Interviewer: The target is a transcriptional regulator from Clostridium, possibly just one domain: MPEVLFNKNDYKMLESLIERECNAPAASLTIKQLMRITEMSLSKIRSVKDNFILMNFIAEGSKDGNSKTYYITQQGVEHFKLVFGFDDKKINEMIDNFKKAYGEEE

The starting design is a 76-residue minibinder: QLSEAEKLQIEYLIAQILLRFLIKFMRENPDDEDDEETRKIVRELIPLVTRGMDRILEQLNKLQKEDGFDFEIIVD

Predicted complex (target, then binder):
């Protein structure tokens, strides 16, 4: 079997952003905040963040002072749903809100 | 002959292997001074492969719903 890209613990970052509704540049979290919520080490969370940015699951948000912040993208929420929870009410509501904001004028 | 689900599972596996290789390349050479053009191409390619992988997952999930086909998403 091939190795997976992430283990279940790595997805705590996406889960944390979903649970706190951090899905826009103005609704984002710093690395320090993400460390507190996920209980990941600084080294681990930076590695996960770099990978998720490359995959476009998260993006940089508005700076909090001098600190970079991060929020989950629509692609990130849809990926989380595909892997973990197709019937989760909060996830479905968040996707619907993305679609309303993104595709309202289509 | 392979079923549609089996073909999709193979495509999913190939996409996952490719994506793992591309991400590992970027992680192991974050400041690659020898070939910045290659790094730029790979940085643009990763999100495209990721979208393709997720489209395959979406199709597999639909087949699971319709036919009761069981597949395993590899997350450790």
């Amino acid at each position: 079997m091939p190795e997976v890209l992430f283990n279940k613990n790595d997805y705590k970052m996406l889960e944390s952003l979903i649970e706190r509704e951090c899905n826009a540049p103005a609704a984002s979290l710093t690395i320090k905040q993400l460390m507190r919520i996920t209980e990941m080490s600084l080294s681990k969370i930076r590695s996960v963040k770099d990978n998720f940015i490359l995959m476009n699951f998260i993006a940089e948000g508005s700076k909090d002072g001098n600190s970079k912040t991060y929020y989950i993208t629509q692609q990130g929420v849809e990926h989380f749903k595909l892997v973990f929870g197709f019937d989760d009410k909060k996830i479905n509501e968040m996707i619907d809100n993305f679609k309303k904001a993104y595709g309202e004028e289509e | 002959q392979l079923s549609e689900a089996e073909k999709l599972q193979i495509e999913y596996l190939i996409a996952q292997i490719l994506l793992r290789f591309l991400i590992k390349f970027m992680r192991e050479n974050p400041d690659d001074e020898d070939d910045e053009e290659t790094r730029k191409i790979v940085r643009e390619l990763i999100p495209l492969v990721t979208r393709g992988m997720d489209r395959i997952l979406e199709q597999l999930n639909k087949l699971q719903k319709e036919d009761g086909f069981d597949f395993e998403i590899i997350v450790d």

Where do they meet?

Designer: Binder helix 1 touches the target's N-terminal loop and its helical Leu54 and Met55. Helix 2 extends to target His79 and Leu82, and the binder's tail lies near target Lys8 and Tyr11. All structures and outcomes here are computed, not measured.

Interviewer: Each trial mutates the baseline, the best binder so far. True or false: p.Leu19Ala/p.Thr50Ala/p.Asp54Lys should favor binding.

Designer: True, as predicted, and it becomes the baseline. On helix 2, Lys54 trades aspartate's hydrogen bond to target His79 for a salt bridge with target Glu78. Ala19 moves from target Leu5 to Met55, which Ala50 only grazes. Smaller side chains may let the helices resettle: the pose shifts, and binder Arg27 gains target Leu54. No single mutation can take the credit.

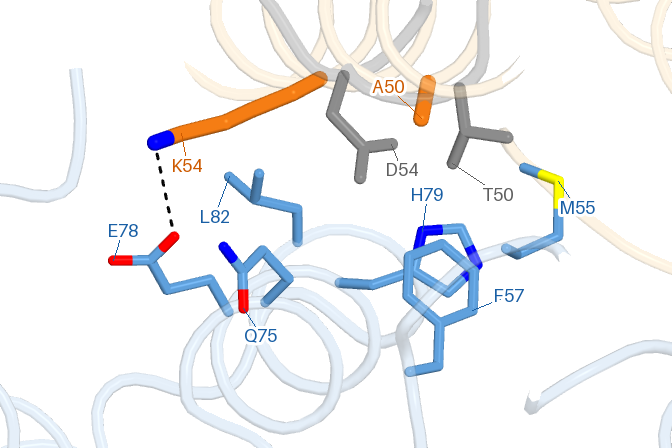
Mutations p.Asp54Lys/p.Thr50Ala near target Met55, Glu78 and His79, with old side chains gray, new ones orange and target residues blue. Here and below, any dashes link polar atoms that lie close in one sampled model; the text goes by what most predictions agree on, which may be fewer bonds.

Interviewer: How would you categorise p.Ala50Val/p.Leu57Ala/p.Ile73Val?

Designer: Strongly affinity-reducing in the prediction, with no reliable pose. Binder Leu57, on helix 2, rests against target Leu82, and alanine probably cannot reach as far. Ala50 and Ile73 have only marginal contacts to lose.

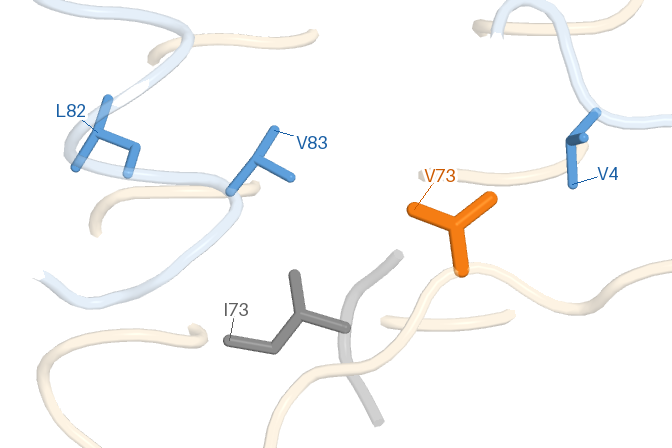
Mutation p.Ile73Val overlaid on the baseline pose, near target Val4, Leu82 and Val83.

Interviewer: Does p.Gln16Leu/p.Arg20Tyr/p.Arg27Gln make the binder stick better?

Designer: No, predicted binding is much worse, and the placement is uncertain. These mutations replace helix 1's polar contacts: Gln16 hydrogen-bonds to the backbone of target Leu5, Arg20 lies against target Glu3, and Arg27 bonds to target Ser47 and Asn51. Leucine's side chain cannot hydrogen-bond, and both positive charges disappear.

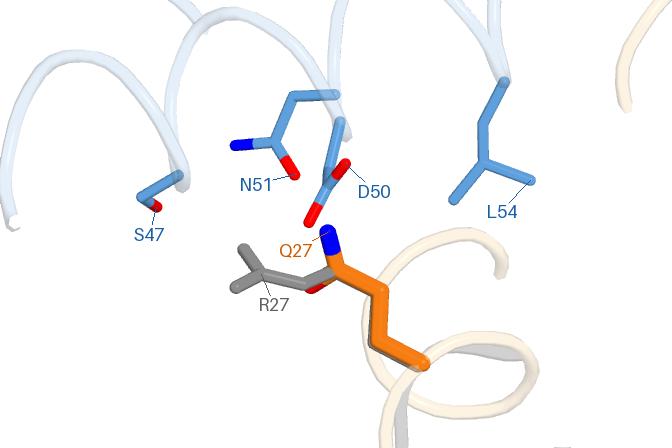
Mutation p.Arg27Gln overlaid on the baseline pose, near target Ser47, Asp50 and Asn51.

Interviewer: How does binding shift with p.Ile17Arg/p.Met26Arg/p.Asn61Tyr?

Designer: Sharply downward, by prediction. Arg17 gains a salt bridge with target Glu3, but Arg26 puts a charge against hydrophobic target Leu54. Tyr61 swaps asparagine's hydrogen bond to the target Leu82 backbone for packing, and binder Ile74 loses target Val83 and Phe84. Those costs may outweigh the bridge.

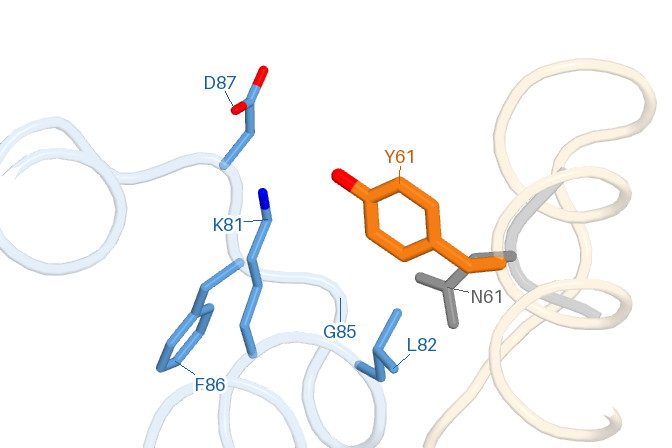
Mutation p.Asn61Tyr beside target Leu82 and Gly85.

Interviewer: Does p.Gln16Trp/p.Arg27Leu/p.Lys54His bind more tightly than the baseline?

Designer: No, modelled binding is far weaker. The pose moves, with Trp16 lying along target Glu3 to Leu5. Leu27 retains only target Leu54, and His54 exchanges the salt bridge to target Glu78 for contacts around His79. The added packing apparently cannot replace the lost polar interactions.

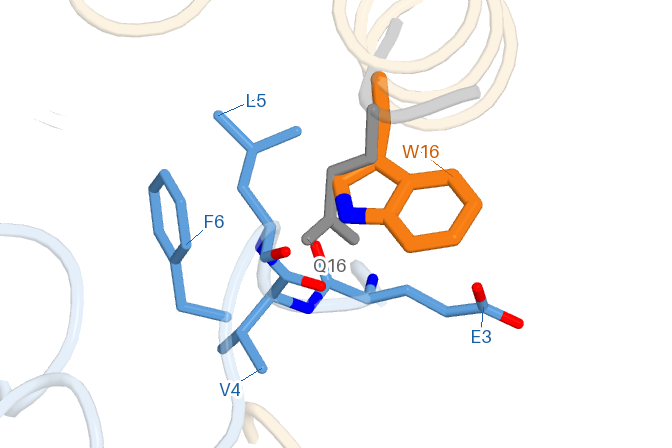
Mutation p.Gln16Trp beside target Glu3, Val4 and Leu5.

Interviewer: Does p.Ala50Gly/p.Leu57Asn/p.Asp76Glu weaken or strengthen the association?

Designer: It is predicted to weaken it greatly, leaving no dependable pose. Polar Asn57 seems a poor partner for target Leu82, and Gly50 could loosen helix 2. The terminal Asp76 only brushes the target beforehand.

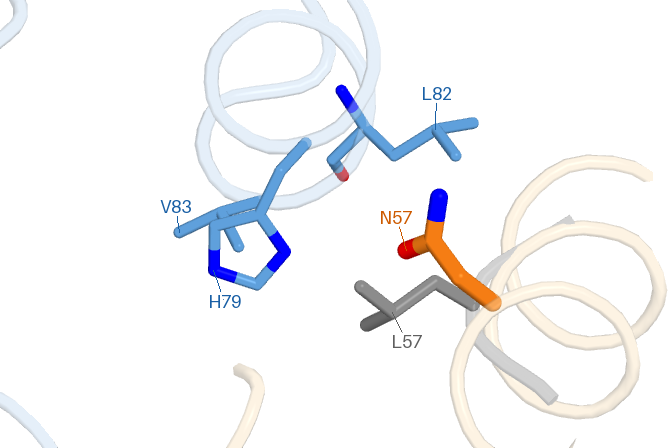
Mutation p.Leu57Asn overlaid on the baseline pose, near target His79, Leu82 and Val83.

Interviewer: True or false: p.Ala19Pro/p.Ile23Asn/p.Val75Arg would favor binding.

Designer: False; it is expected to disfavor binding heavily. Ile23 spans target Leu5, Leu54 and Met55, whereas polar Asn23 keeps only Leu54. Pro19 still touches target Met55 but may distort helix 1. Arg75 leaves target Lys8 for Phe84 and the Val83 backbone.

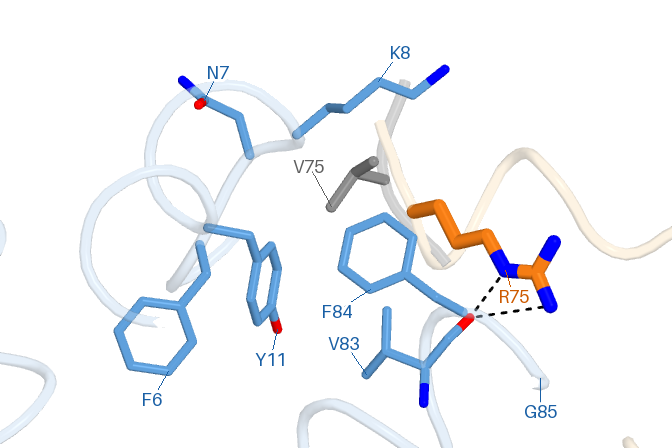
Mutation p.Val75Arg among target Lys8, Val83 and Phe84.

Interviewer: Which category fits p.Met26Tyr/p.Asn61Ser/p.Ile74Tyr?

Designer: Roughly affinity-neutral in the prediction, so the baseline stays. Tyr26 preserves the packing on target Leu54, Ser61 loses the bond to the target Leu82 backbone, and Tyr74 moves from target Val83 and Phe84 to Tyr11. Extra contacts with target Leu54 and Met55 may compensate.

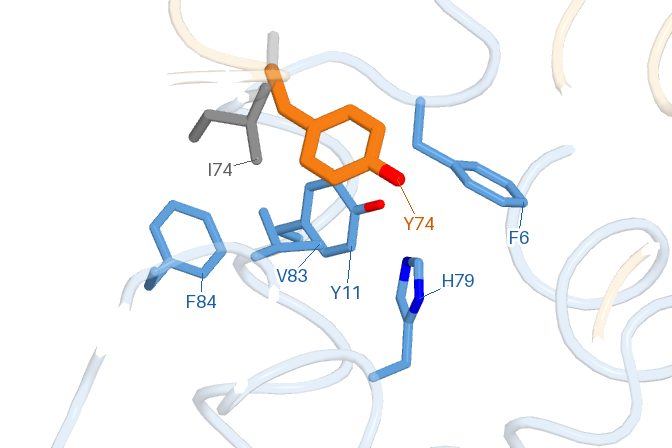
Mutation p.Ile74Tyr among target Tyr11, Val83 and Phe84.

Interviewer: Would p.Ile23Val/p.Leu63Val/p.Asp76Gln help it stick?

Designer: Yes, predicted binding improves, and this is the new baseline. Val23 keeps isoleucine's three hydrophobic partners and adds target Asn51, perhaps by fitting more closely. Gln76 forms a backbone-to-backbone hydrogen bond with target Lys8, where aspartate hardly made contact. Position 63 has no steady partner either way. Binder Leu57 gains target Val83, while Gln16 loses target Leu5.

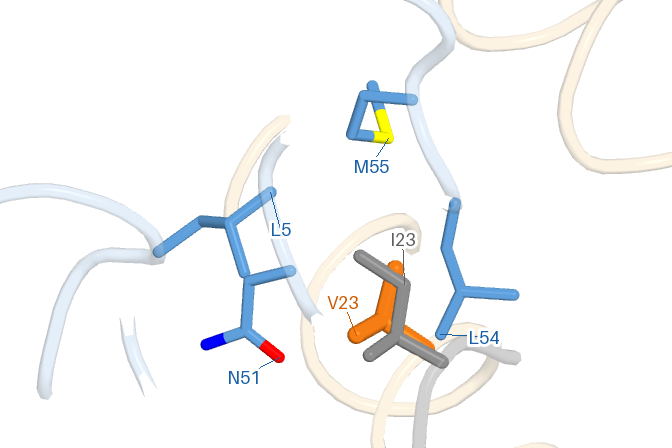
Mutation p.Ile23Val among target Leu5, Asn51, Leu54 and Met55.

Interviewer: Which way does p.Ala19Val/p.Arg20Tyr/p.Leu57Phe move binding?

Designer: Far downward in the prediction, without a trustworthy pose. Tyrosine cannot reproduce the salt bridge Arg20 now makes with target Glu3. Val19 and Phe57 also add bulk, possibly crowding target Met55 and Leu82 respectively.

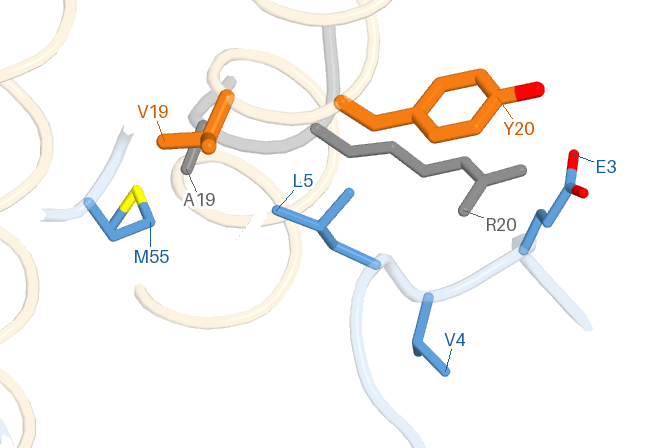
Mutations p.Arg20Tyr/p.Ala19Val near target Glu3, Leu5 and Met55.

Interviewer: Is binding tighter with p.Ala19Ser/p.Arg27Glu/p.Glu72Asp?

Designer: No, it is predicted to be much weaker. Glu27 keeps only the hydrogen bond to target Asn51, and its negative charge may be repelled by target Asp50. Ser19 still meets target Met55, but binder Val23 no longer does. Asp72's new salt bridge with target Lys8 does not rescue the variant.

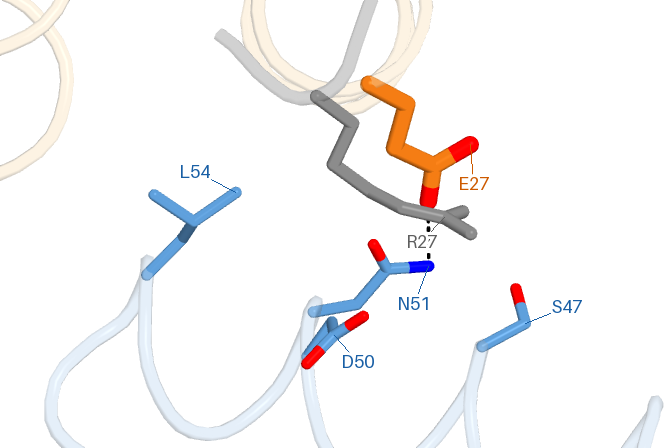
Mutation p.Arg27Glu near target Ser47, Asp50 and Asn51.

Interviewer: Does p.Leu57Ile/p.Glu72Tyr/p.Gln76Trp strengthen or weaken the association?

Designer: It weakens the modelled association severely, and no convincing pose emerges. Isoleucine branches closer to the backbone than leucine and might fit target Leu82 and Val83 poorly. The two aromatics could instead disturb the tail's pairing with target Lys8.

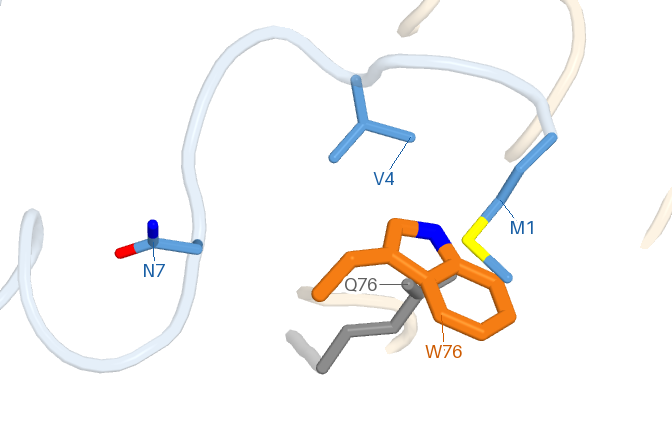
Mutation p.Gln76Trp near target Met1, Val4 and Asn7.

Interviewer: True or false: p.Gln16Ile/p.Arg51His/p.Glu58Trp should favor binding.

Designer: False; predicted binding falls steeply and the pose is unresolved. Gln16 rests on target Val4 and Glu58 on target Leu82, while Arg51 has no consistent partner. Branched or bulky replacements may fit badly, but the contacts don't settle the cause.

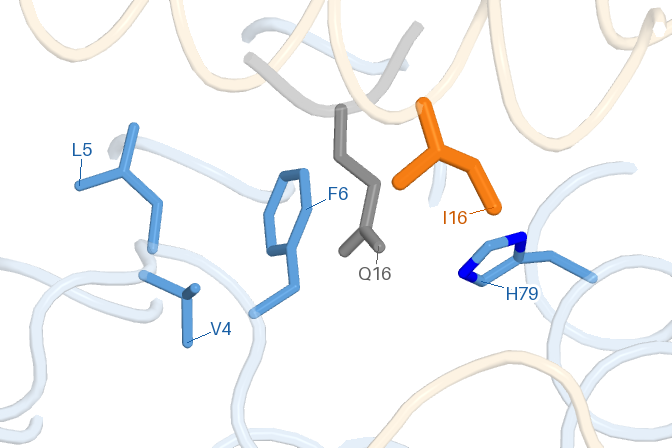
Mutation p.Gln16Ile near target Val4, Leu5 and Phe6.

Interviewer: How do you classify p.Gln1His/p.Arg20Ser/p.Arg27Lys?

Designer: As about neutral for predicted affinity, so it isn't adopted. Lys27 preserves the positive charge beside target Asp50 and the hydrogen bonds to Ser47 and Asn51. Ser20 gives up the salt bridge but bonds to the target Glu3 backbone, suggesting that bridge is dispensable. Position 1 stays out of contact.

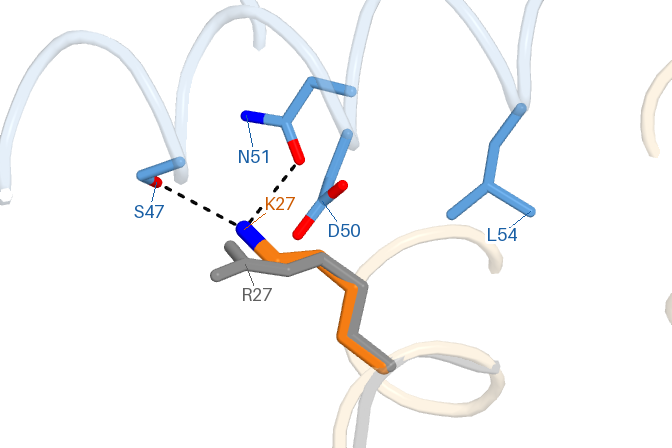
Mutation p.Arg27Lys near target Ser47, Asp50 and Asn51.

Interviewer: Does the binder stick better with p.Arg27Lys/p.Arg51Lys/p.Val75Ile?

Designer: No, computed binding stays roughly level, and the baseline stands. Lys27 again bonds to target Ser47 and Asn51, and Lys51 finds no lasting partner. Ile75 keeps target Lys8 and Phe84 while trading Asn7 and Tyr11 for Val83, apparently an even exchange.

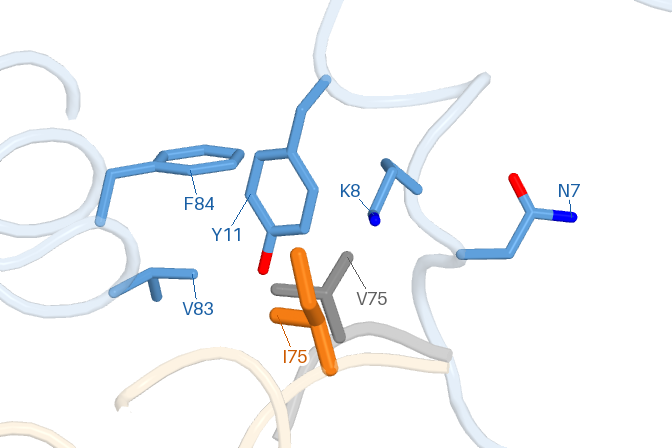
Mutation p.Val75Ile among target Lys8, Tyr11, Val83 and Phe84.

Interviewer: How does binding shift, if at all, with p.Gln16Met/p.Ile17Tyr/p.Arg51Lys?

Designer: The prediction drops a long way, with no credible pose. Lys51 is tolerated in the previous trial, so suspicion falls on helix 1, where Gln16 and Ile17 meet target Val4 and Pro2. The replacements may not fit against that loop.

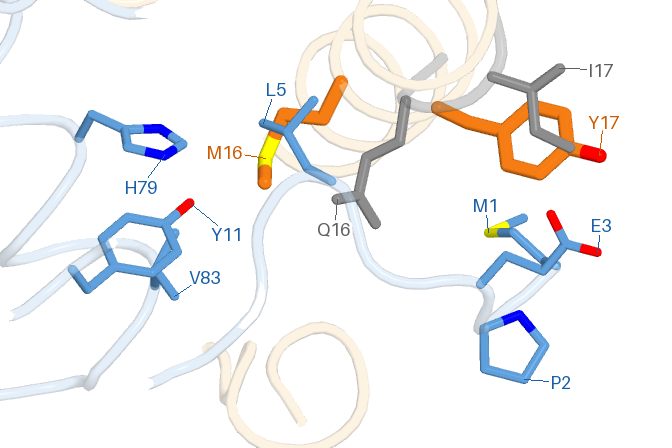
Mutations p.Gln16Met/p.Ile17Tyr near target Pro2, Glu3 and Leu5.

Interviewer: Does p.Leu13Gln/p.Glu58Gln/p.Glu72Arg bind more tightly?

Designer: No, predicted binding is essentially unchanged, so the baseline remains. Gln13 moves from the fringe of target Val4 to Pro2, Gln58 still packs against target Leu82, and Arg72 reaches target Phe84, bonding to its backbone. Binder Arg27 loses its bond to target Ser47, perhaps offsetting the gains.

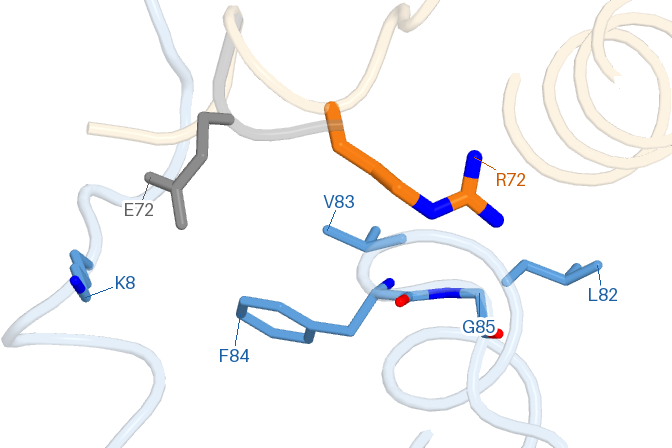
Mutation p.Glu72Arg near target Lys8 and Phe84.

Interviewer: Is the association weaker or stronger with p.Ile17Glu/p.Ala50Met/p.Leu57Met?

Designer: Much weaker, as modelled, and the binder cannot be placed reliably. Glu17 replaces a hydrophobic contact on target Pro2 with a charge, Met50 may crowd target Met55, and flexible Met57 may cover target Leu82 and Val83 less snugly.

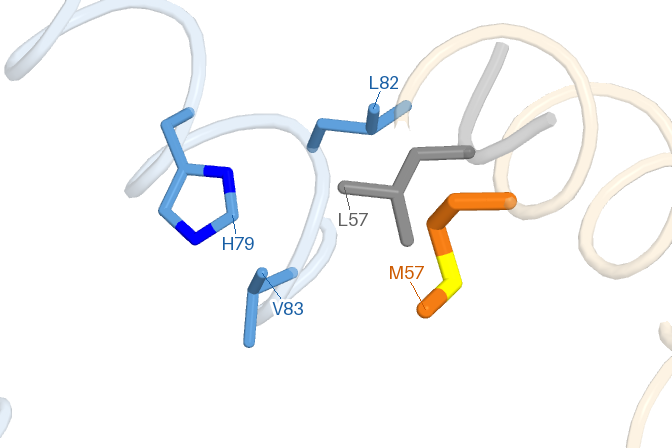
Mutation p.Leu57Met near target His79, Leu82 and Val83.

Interviewer: True or false: p.Ala19Val/p.Arg27His/p.Leu57His would favor binding.

Designer: False; the prediction is far worse, again without a settled pose. His27 is shorter than arginine and mostly uncharged, His57 brings polarity to target Leu82 and Val83, and Val19 adds bulk at target Met55. Any of these could contribute.

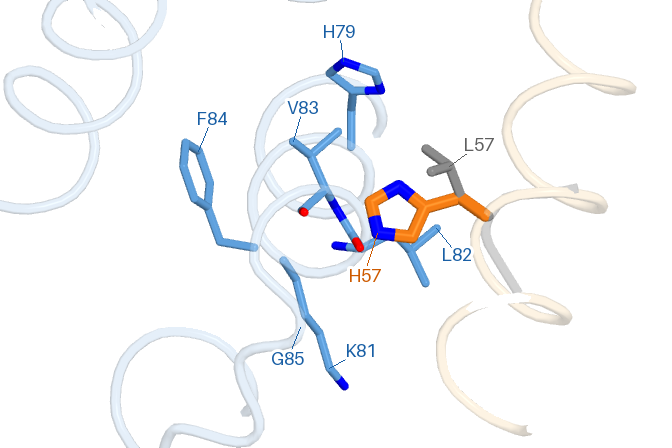
Mutation p.Leu57His overlaid on the baseline pose, near target Leu82 and Val83.

Interviewer: Which design comes out best?

Designer: The one combining p.Leu19Ala/p.Thr50Ala/p.Asp54Lys with p.Ile23Val/p.Leu63Val/p.Asp76Gln. Its predicted binding is far better than the start's, and its modelled interface is confident: QLSEAEKLQIEYLIAQILARFLVKFMRENPDDEDDEETRKIVRELIPLVARGMKRILEQLNKVQKEDGFDFEIIVQ

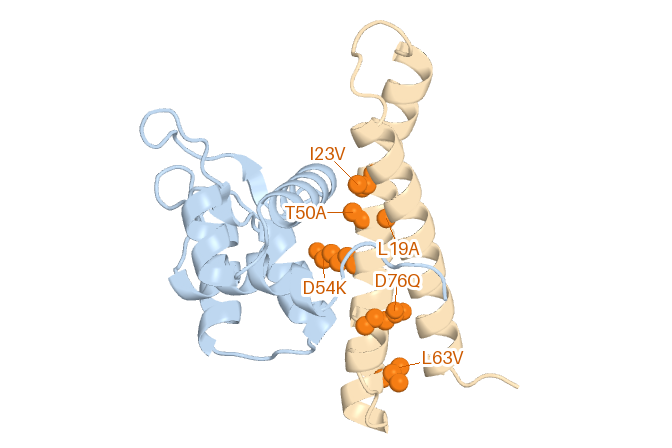
The final complex, target pale blue and binder pale orange, with side chains that differ from the start as orange spheres.

Interviewer: What does this target want from a binder?

Designer: The predictions favor compact hydrophobic side chains around target Met55: binder Ala19, Val23 and Ala50, with methionine or tyrosine at 26 against target Leu54. They favor leucine at 57 on target Leu82 and Val83; every variant replacing it loses a reliable pose, though always alongside other mutations.

Among polar contacts, they favor arginine or lysine at 27 near target Ser47, Asp50 and Asn51, Lys54 opposite target Glu78, and Gln16 by the target's N-terminal loop. In the tail, they favor valine or isoleucine at 75 and Gln76 pairing with the target Lys8 backbone.

They argue against hydrophobic replacements at 16, tyrosine at 20, losing the positive charge at 27, and polar residues at 23 or 57. Since the mutations come in groups, each preference is an inference.